# Side-chain changes in an antibody Fv modelled against a bacterial enamine/imine deaminase

The target is a bacterial enamine/imine deaminase.

Target sequence: MLRALNPASVPASPFYAQGIEVTEPQRLVFVSGQVGVDSQGRTAEGIAAQAAQAVANLGAVLAEAGLGPESITKITIYLTDPANVEPFMAAAGPTLPPDPPATTLLIVQGLAAPDLLVEIEAIAVG

Starting Fv, numbered sequentially along each chain: VH: QVQLVQSGSEVKKPGASVTVSCKASGYSSDNYLIHWVRQAPGQGLEWIGWIFMGDGSKNYGQKFEDRVSMTRETSISTAYMELRSLRSDDTAVYYCLTVPYEEGIETDYWGQGTLVTVSS VL: DIQMTQSPSTLSASVGDRVTITCRASQTVTWLVAWYQQKPGKAPNILIYKAKNLANGVPARFSGGGSGTEFTLTISGLQPDDFATYYCQQGFQIPITFGQGTKVEIK

In silico complex, binder last:
Amino acid sequence: MLRALNPASVPASPFYAQGIEVTEPQRLVFVSGQVGVDSQGRTAEGIAAQAAQAVANLGAVLAEAGLGPESITKITIYLTDPANVEPFMAAAGPTLPPDPPATTLLIVQGLAAPDLLVEIEAIAVG
Amino acid sequence: QVQLVQSGSEVKKPGASVTVSCKASGYSSDNYLIHWVRQAPGQGLEWIGWIFMGDGSKNYGQKFEDRVSMTRETSISTAYMELRSLRSDDTAVYYCLTVPYEEGIETDYWGQGTLVTVSS
Amino acid sequence: DIQMTQSPSTLSASVGDRVTITCRASQTVTWLVAWYQQKPGKAPNILIYKAKNLANGVPARFSGGGSGTEFTLTISGLQPDDFATYYCQQGFQIPITFGQGTKVEIK
Repeated sequence: MLRALNPASVPASPFYAQGIEVTEPQRLVFVSGQVGVDSQGRTAEGIAAQAAQAVANLGAVLAEAGLGPESITKITIYLTDPANVEPFMAAAGPTLPPDPPATTLLIVQGLAAPDLLVEIEAIAVG
Repeated sequence: QVQLVQSGSEVKKPGASVTVSCKASGYSSDNYLIHWVRQAPGQGLEWIGWIFMGDGSKNYGQKFEDRVSMTRETSISTAYMELRSLRSDDTAVYYCLTVPYEEGIETDYWGQGTLVTVSS
Repeated sequence: DIQMTQSPSTLSASVGDRVTITCRASQTVTWLVAWYQQKPGKAPNILIYKAKNLANGVPARFSGGGSGTEFTLTISGLQPDDFATYYCQQGFQIPITFGQGTKVEIK
């Protein structure tokens, strides 16, 4: 069972829950950071295309476990440039669940390769 | 309010190319996607791809990947979709659309449609 | 590709009726379903996004339901303006796909 934790004493956000409580899960699924690289090893050009590819890759990993994005409890988003926050949200935001997971977004100095602009990791439960 | 205005109808022969334009107004930045969708006469809707106006990055449906090119001109807020090697089954109304991502905006916006007729 | 199958293809109804249109996905699409209304010669208009949320300006007589693979659009108290064709659409996986449409006709 998943329950969003949004205490009134903490500012509310439509884009993420302040916490997600998990009770009696049957499975825990840890998804490695997904990047904007397709099955042929090609890095998509630009933040919007990389975000779309990373989200698609995340969905594919979850589908391997028979899970959809509704099973996600926690997402961590790594961007390499603060100027990419707004473009990332514009490209990925329309796909957010109506009940959003707990979310952390960080600006990091870099990812595993210099052309990578975004990485998304997740924890899901079944 | 966002509004999308498309270029006018086109008649083409098989093997030719067509470019449809979509001018957006009402956005305060270039941080938005334009999707392209078509509808053959008497039939349903088919997604072609999208372009991000901010940097020109794009994603095409695999069916169209070899024949479509999407570009944009940010100074006039206009997206373009070129479809090459036209066939008679490409006859359709072509729409552009956008889905704003802002708090309090819970809708999408469609262009008026552009009829492309491919006949020999 | 994810197929979206609507039923019925055509529905005859009278003003005031409650009508329900069903859309089935070939695999889970979670909540990423939208419903559209289209009138002849016009672009589609969104009614419902994320399976059950009413889009801006859409009358409360429209409602969406379902998740996973089975979705519904319900019109409670059909009005003359509601005679149109309705499409479901999944946004979960590229290519984005639409149902084949349901034409709602006056009885």

All structures and binding effects described here are computational predictions, not measurements.

## 1. Heavy-chain F52→W and light-chain W31→M

Pairing heavy-chain F52→W with light-chain W31→M makes the modelled interaction much weaker than in the starting design. Originally, F52 rests against target A48 and P87, while W31 covers target P69, E70 and L96–P98 and hydrogen-bonds to the L96 backbone. The candidate has no reliable pose, and this comparison cannot separate the two changes.

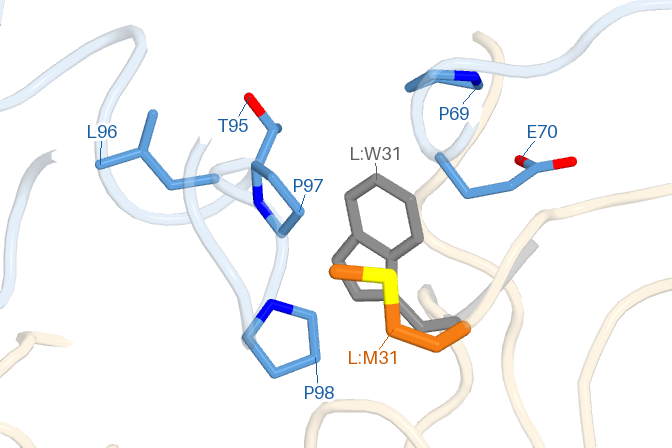
Light-chain W31→M is overlaid on the earlier pose near target P69, E70 and T95–P98, with the old side chain gray, the new one orange and the target blue. The close-ups each come from a single predicted structure, whose polar contacts are dashed; only those that persist from model to model count as bonds in the text.

## 2. Light-chain T30→H

Light-chain T30→H leaves the modelled interaction about the same. Histidine keeps threonine's contacts with target P69 and E70, reaches G68 and hydrogen-bonds to E70. These additions bring no clear benefit, so the starting design remains the current lead.

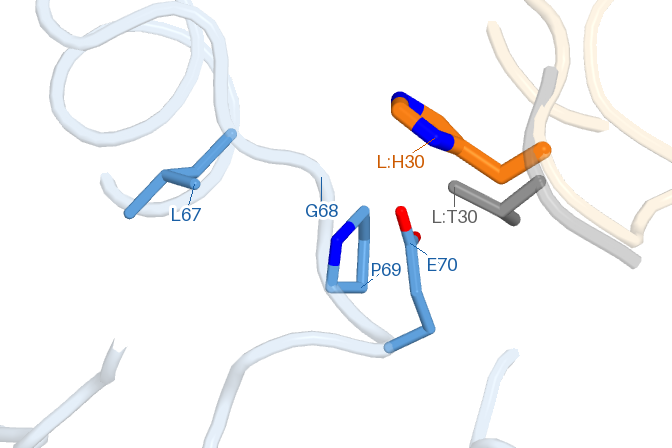
Light-chain T30→H is shown beside target L67–E70.

## 3. Heavy-chain F52→E and light-chain F92→W

With heavy-chain F52→E and light-chain F92→W, the modelled interaction weakens sharply. No dependable pose emerges. Glutamate puts a charge where a ring met the nonpolar target A48 and P87, and tryptophan enlarges the ring that touched target P69. Either could be responsible.

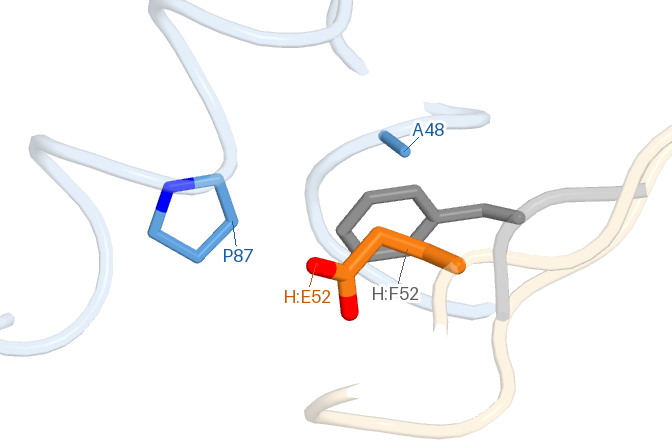
Heavy-chain F52→E is shown with target A48 and P87.

## 4. Light-chain K50→W

The modelled interaction is essentially unchanged by light-chain K50→W. Lysine touches target P98 and hydrogen-bonds to the L96 backbone, whereas tryptophan lies against target P69 and T95–P97 and bonds to the T95 backbone. The pose shifts, adding heavy-chain contacts with target A90, A91 and P94 but losing others, including the bond from heavy-chain D55 to the target I47 backbone. Gains and losses appear to cancel, and K50 stays.

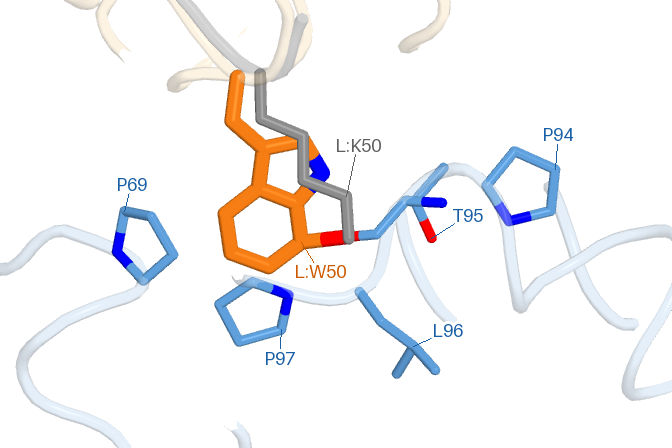
Light-chain K50→W is shown near target P69 and P94–P97, with the old binder overlaid on the new pose.

## 5. Light-chain W31→M

On its own, light-chain W31→M weakens the modelled interaction. The candidate cannot be placed with confidence, but a flexible methionine probably replaces the broad indole ring poorly against target P69, P97 and P98. The larger drop in candidate 1 suggests that heavy-chain F52→W adds a penalty there.

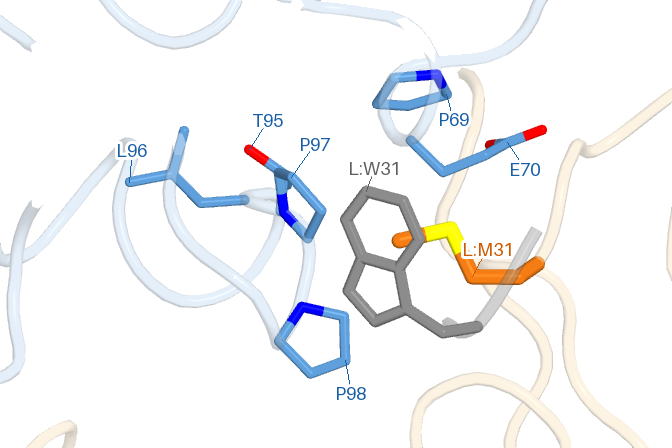
Light-chain W31→M is shown with target P69, E70 and T95–P98.

## 6. Light-chain W31→L

Light-chain W31→L gives a much weaker modelled interaction. Again the pose is uncertain. Like methionine, leucine is hydrophobic but lacks both a flat ring and a side-chain hydrogen-bond donor, so hydrophobicity alone seems insufficient beside the target's L96–P98 loop.

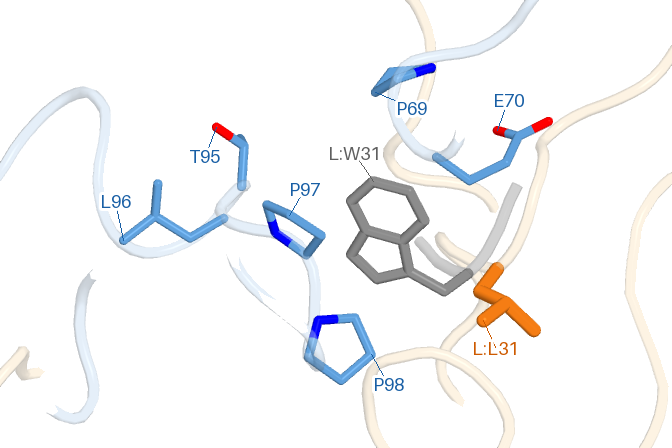
Light-chain W31→L is overlaid on the earlier pose near target P69, E70 and T95–P98.

## 7. Heavy-chain E106→I

After heavy-chain E106→I, in CDR-H3, the modelled interaction gets stronger. Glutamate has no consistent target contact, while isoleucine meets target P94, plausibly a better match for that nonpolar ring. Elsewhere, light-chain T30 and W31 gain target G59, and W31 also reaches L62; they lose target P69 and E70, respectively. Heavy-chain D55 also loses its bond to target I47, so the benefit may not be purely local. This candidate becomes the current lead.

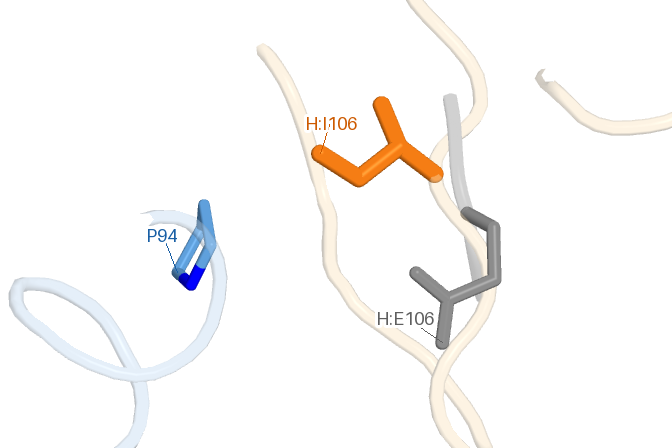
Heavy-chain E106→I is shown beside target P94, with the old binder overlaid on the new pose.

## 8. Heavy-chain G56→V and light-chain T30→Y

Together, heavy-chain G56→V and light-chain T30→Y strengthen the modelled interaction. Valine touches target E45, where glycine made no lasting contact, and tyrosine lies along target G68–E70 in place of threonine's contact with G59.

The pose shifts. Heavy-chain D55 meets target G46 and regains its bond to the I47 backbone, and heavy-chain S57 bonds to the target E45 backbone. Heavy-chain I106 leaves target P94, and light-chain W31 leaves target G59 and L62. A closer fit to the target's E45–I47 stretch may explain the gain, but neither change can be credited alone. Both join I106 in the current lead.

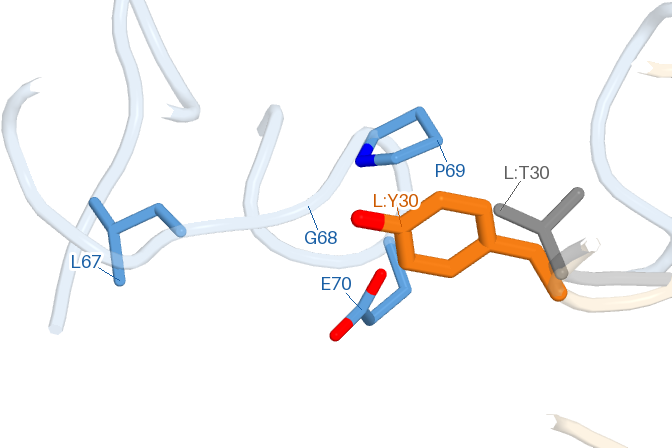
Light-chain T30→Y is shown beside target L67–E70, with the old binder overlaid on the new pose.

## 9. Heavy-chain N31→Q and L33→I

A weaker modelled interaction follows heavy-chain N31→Q and L33→I. The longer glutamine still touches target E86 and P87 but lacks asparagine's hydrogen bond to E86. Leucine only grazes target A90, and isoleucine just brushes A90 and A91. The missing bond is a plausible cause, although the changes are not separated. Neither is kept.

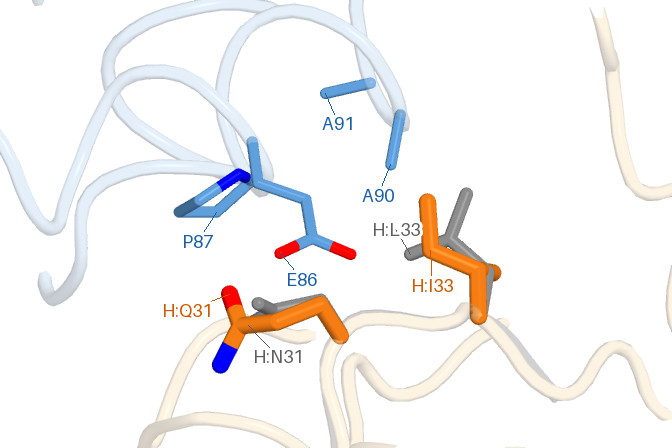
Heavy-chain N31→Q and L33→I are shown with target E86, P87, A90 and A91.

## 10. Heavy-chain L33→R

The modelled interaction gets weaker with heavy-chain L33→R. Arginine trades leucine's glancing contact with target A90 for packing against A91, and light-chain W31 and K50 gain bonds to the target T95 and G93 backbones, respectively. These contacts do not explain the decline, though placing a charge among alanines may be costly. L33 is retained.

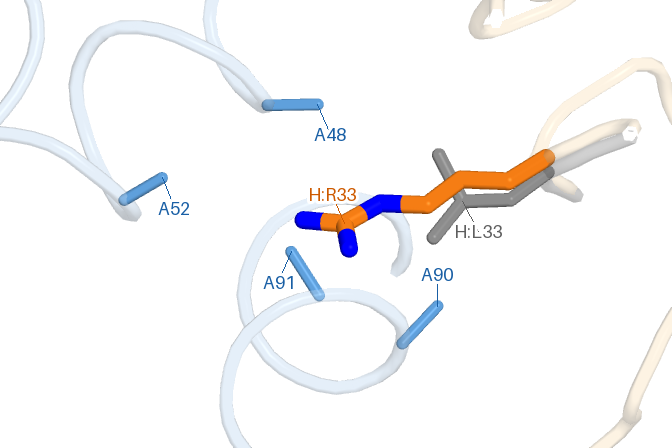
Heavy-chain L33→R is shown among target A48, A52, A90 and A91.

## 11. Heavy-chain D55→T

Heavy-chain D55→T greatly weakens the modelled interaction. In the current lead, aspartate touches target G46 and hydrogen-bonds to the I47 backbone at the start of a helix, where exposed amide groups generally suit a carboxylate. Neutral, branched threonine probably cannot fill this role, although no trustworthy pose is available to check.

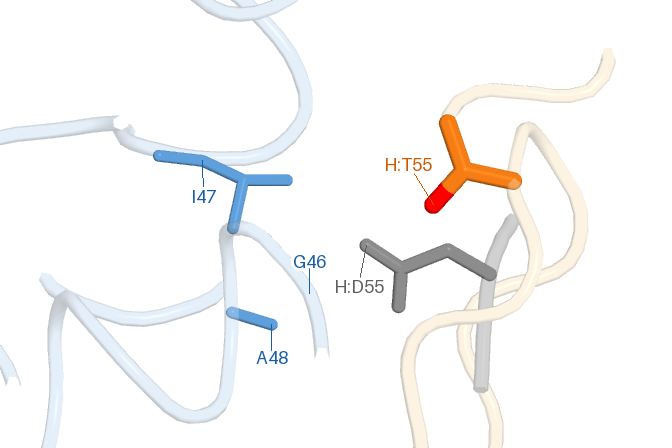
Heavy-chain D55→T is shown with target G46, I47 and A48.

## 12. Heavy-chain W50→L and Y101→G

Combining heavy-chain W50→L and Y101→G produces a far weaker modelled interaction. The pair removes two aromatic surfaces, one against target A48 and the other against target F15, G93 and P94, and leaves no convincing pose. Lost packing is a likely cause, and glycine may also loosen CDR-H3, but each change's share is unknown.

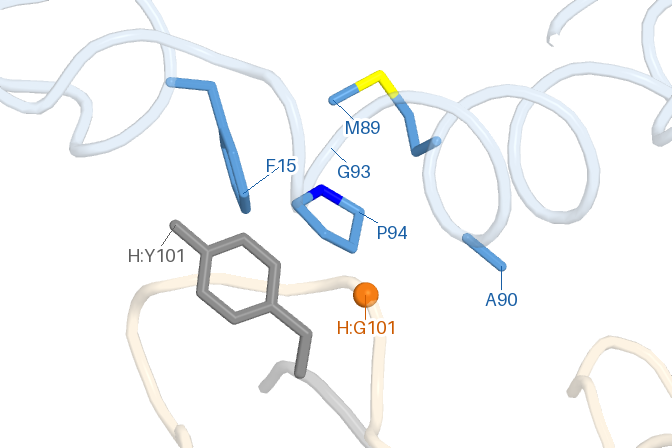
Heavy-chain Y101→G is shown with target F15, M89, A90, G93 and P94.

## 13. Heavy-chain E103→D

Heavy-chain E103→D makes no appreciable difference to the modelled interaction. Both acidic side chains only skim target P14 and F15, so shortening this peripheral residue apparently matters little. The current lead keeps E103.

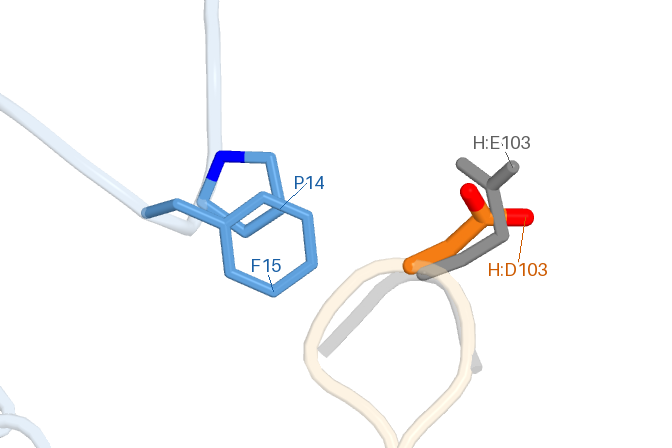
Heavy-chain E103→D is shown beside target P14 and F15.

## 14. Light-chain W31→Y

With light-chain W31→Y, the modelled interaction grows stronger. Tyrosine preserves the packing against target P69, E70 and L96–P98, while the backbone hydrogen bond moves from target L96 to T95. Neighbouring light-chain Y30 gains target L67 and loses E70. Unlike methionine and leucine, tyrosine retains an aromatic face and a polar group, and it may fit this site better than tryptophan. The change is kept.

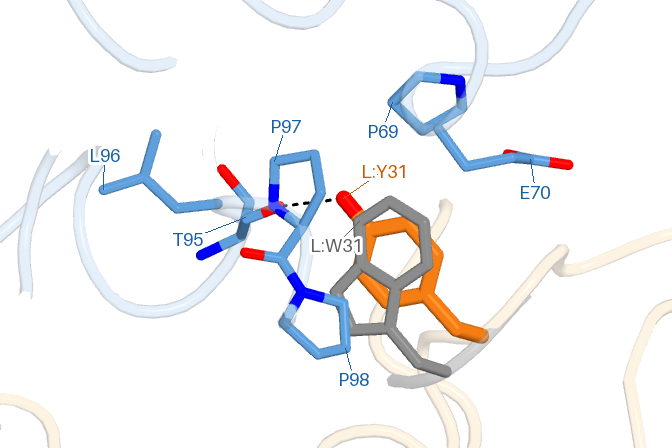
Light-chain W31→Y is shown with target P69, E70 and T95–P98.

## What the predictions favor

Candidate 14 is the best design overall, combining heavy-chain G56→V and E106→I with light-chain T30→Y and W31→Y. Its interface is confidently modelled, and its predicted interaction is much stronger than that of the starting design.

Final Fv: VH: QVQLVQSGSEVKKPGASVTVSCKASGYSSDNYLIHWVRQAPGQGLEWIGWIFMGDVSKNYGQKFEDRVSMTRETSISTAYMELRSLRSDDTAVYYCLTVPYEEGIITDYWGQGTLVTVSS VL: DIQMTQSPSTLSASVGDRVTITCRASQTVYYLVAWYQQKPGKAPNILIYKAKNLANGVPARFSGGGSGTEFTLTISGLQPDDFATYYCQQGFQIPITFGQGTKVEIK

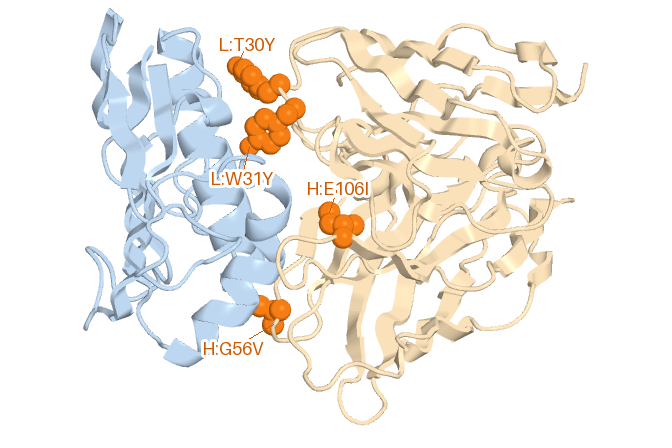
The final complex is shown with the target pale blue, the binder pale orange and the side chains that differ from the start as orange spheres.

The predictions favor aromatic rings against this target's proline-rich surface. The clearest case is light-chain position 31, facing target P69 and L96–P98, where tyrosine does best and tryptophan next. Heavy-chain W50 and F52 cover target A48, A49 and P87 between them, and Y101 covers F15, G93 and P94, although these three are changed only in pairs of substitutions.

Short polar side chains appear to suit the hydrogen-bonding sites: heavy-chain D55 and S57 at the target's E45–A49 backbone, and heavy-chain N31 at target E86. Isoleucine is preferred to glutamate at heavy-chain 106, though its contact with target P94 does not persist. Heavy-chain V56 and light-chain Y30 are supported as a pair.

The predictions argue against methionine or leucine at light-chain 31, threonine at heavy-chain 55, arginine at heavy-chain 33, and removing the heavy-chain W50 and Y101 rings together. Added contacts alone do not ensure a stronger modelled interaction.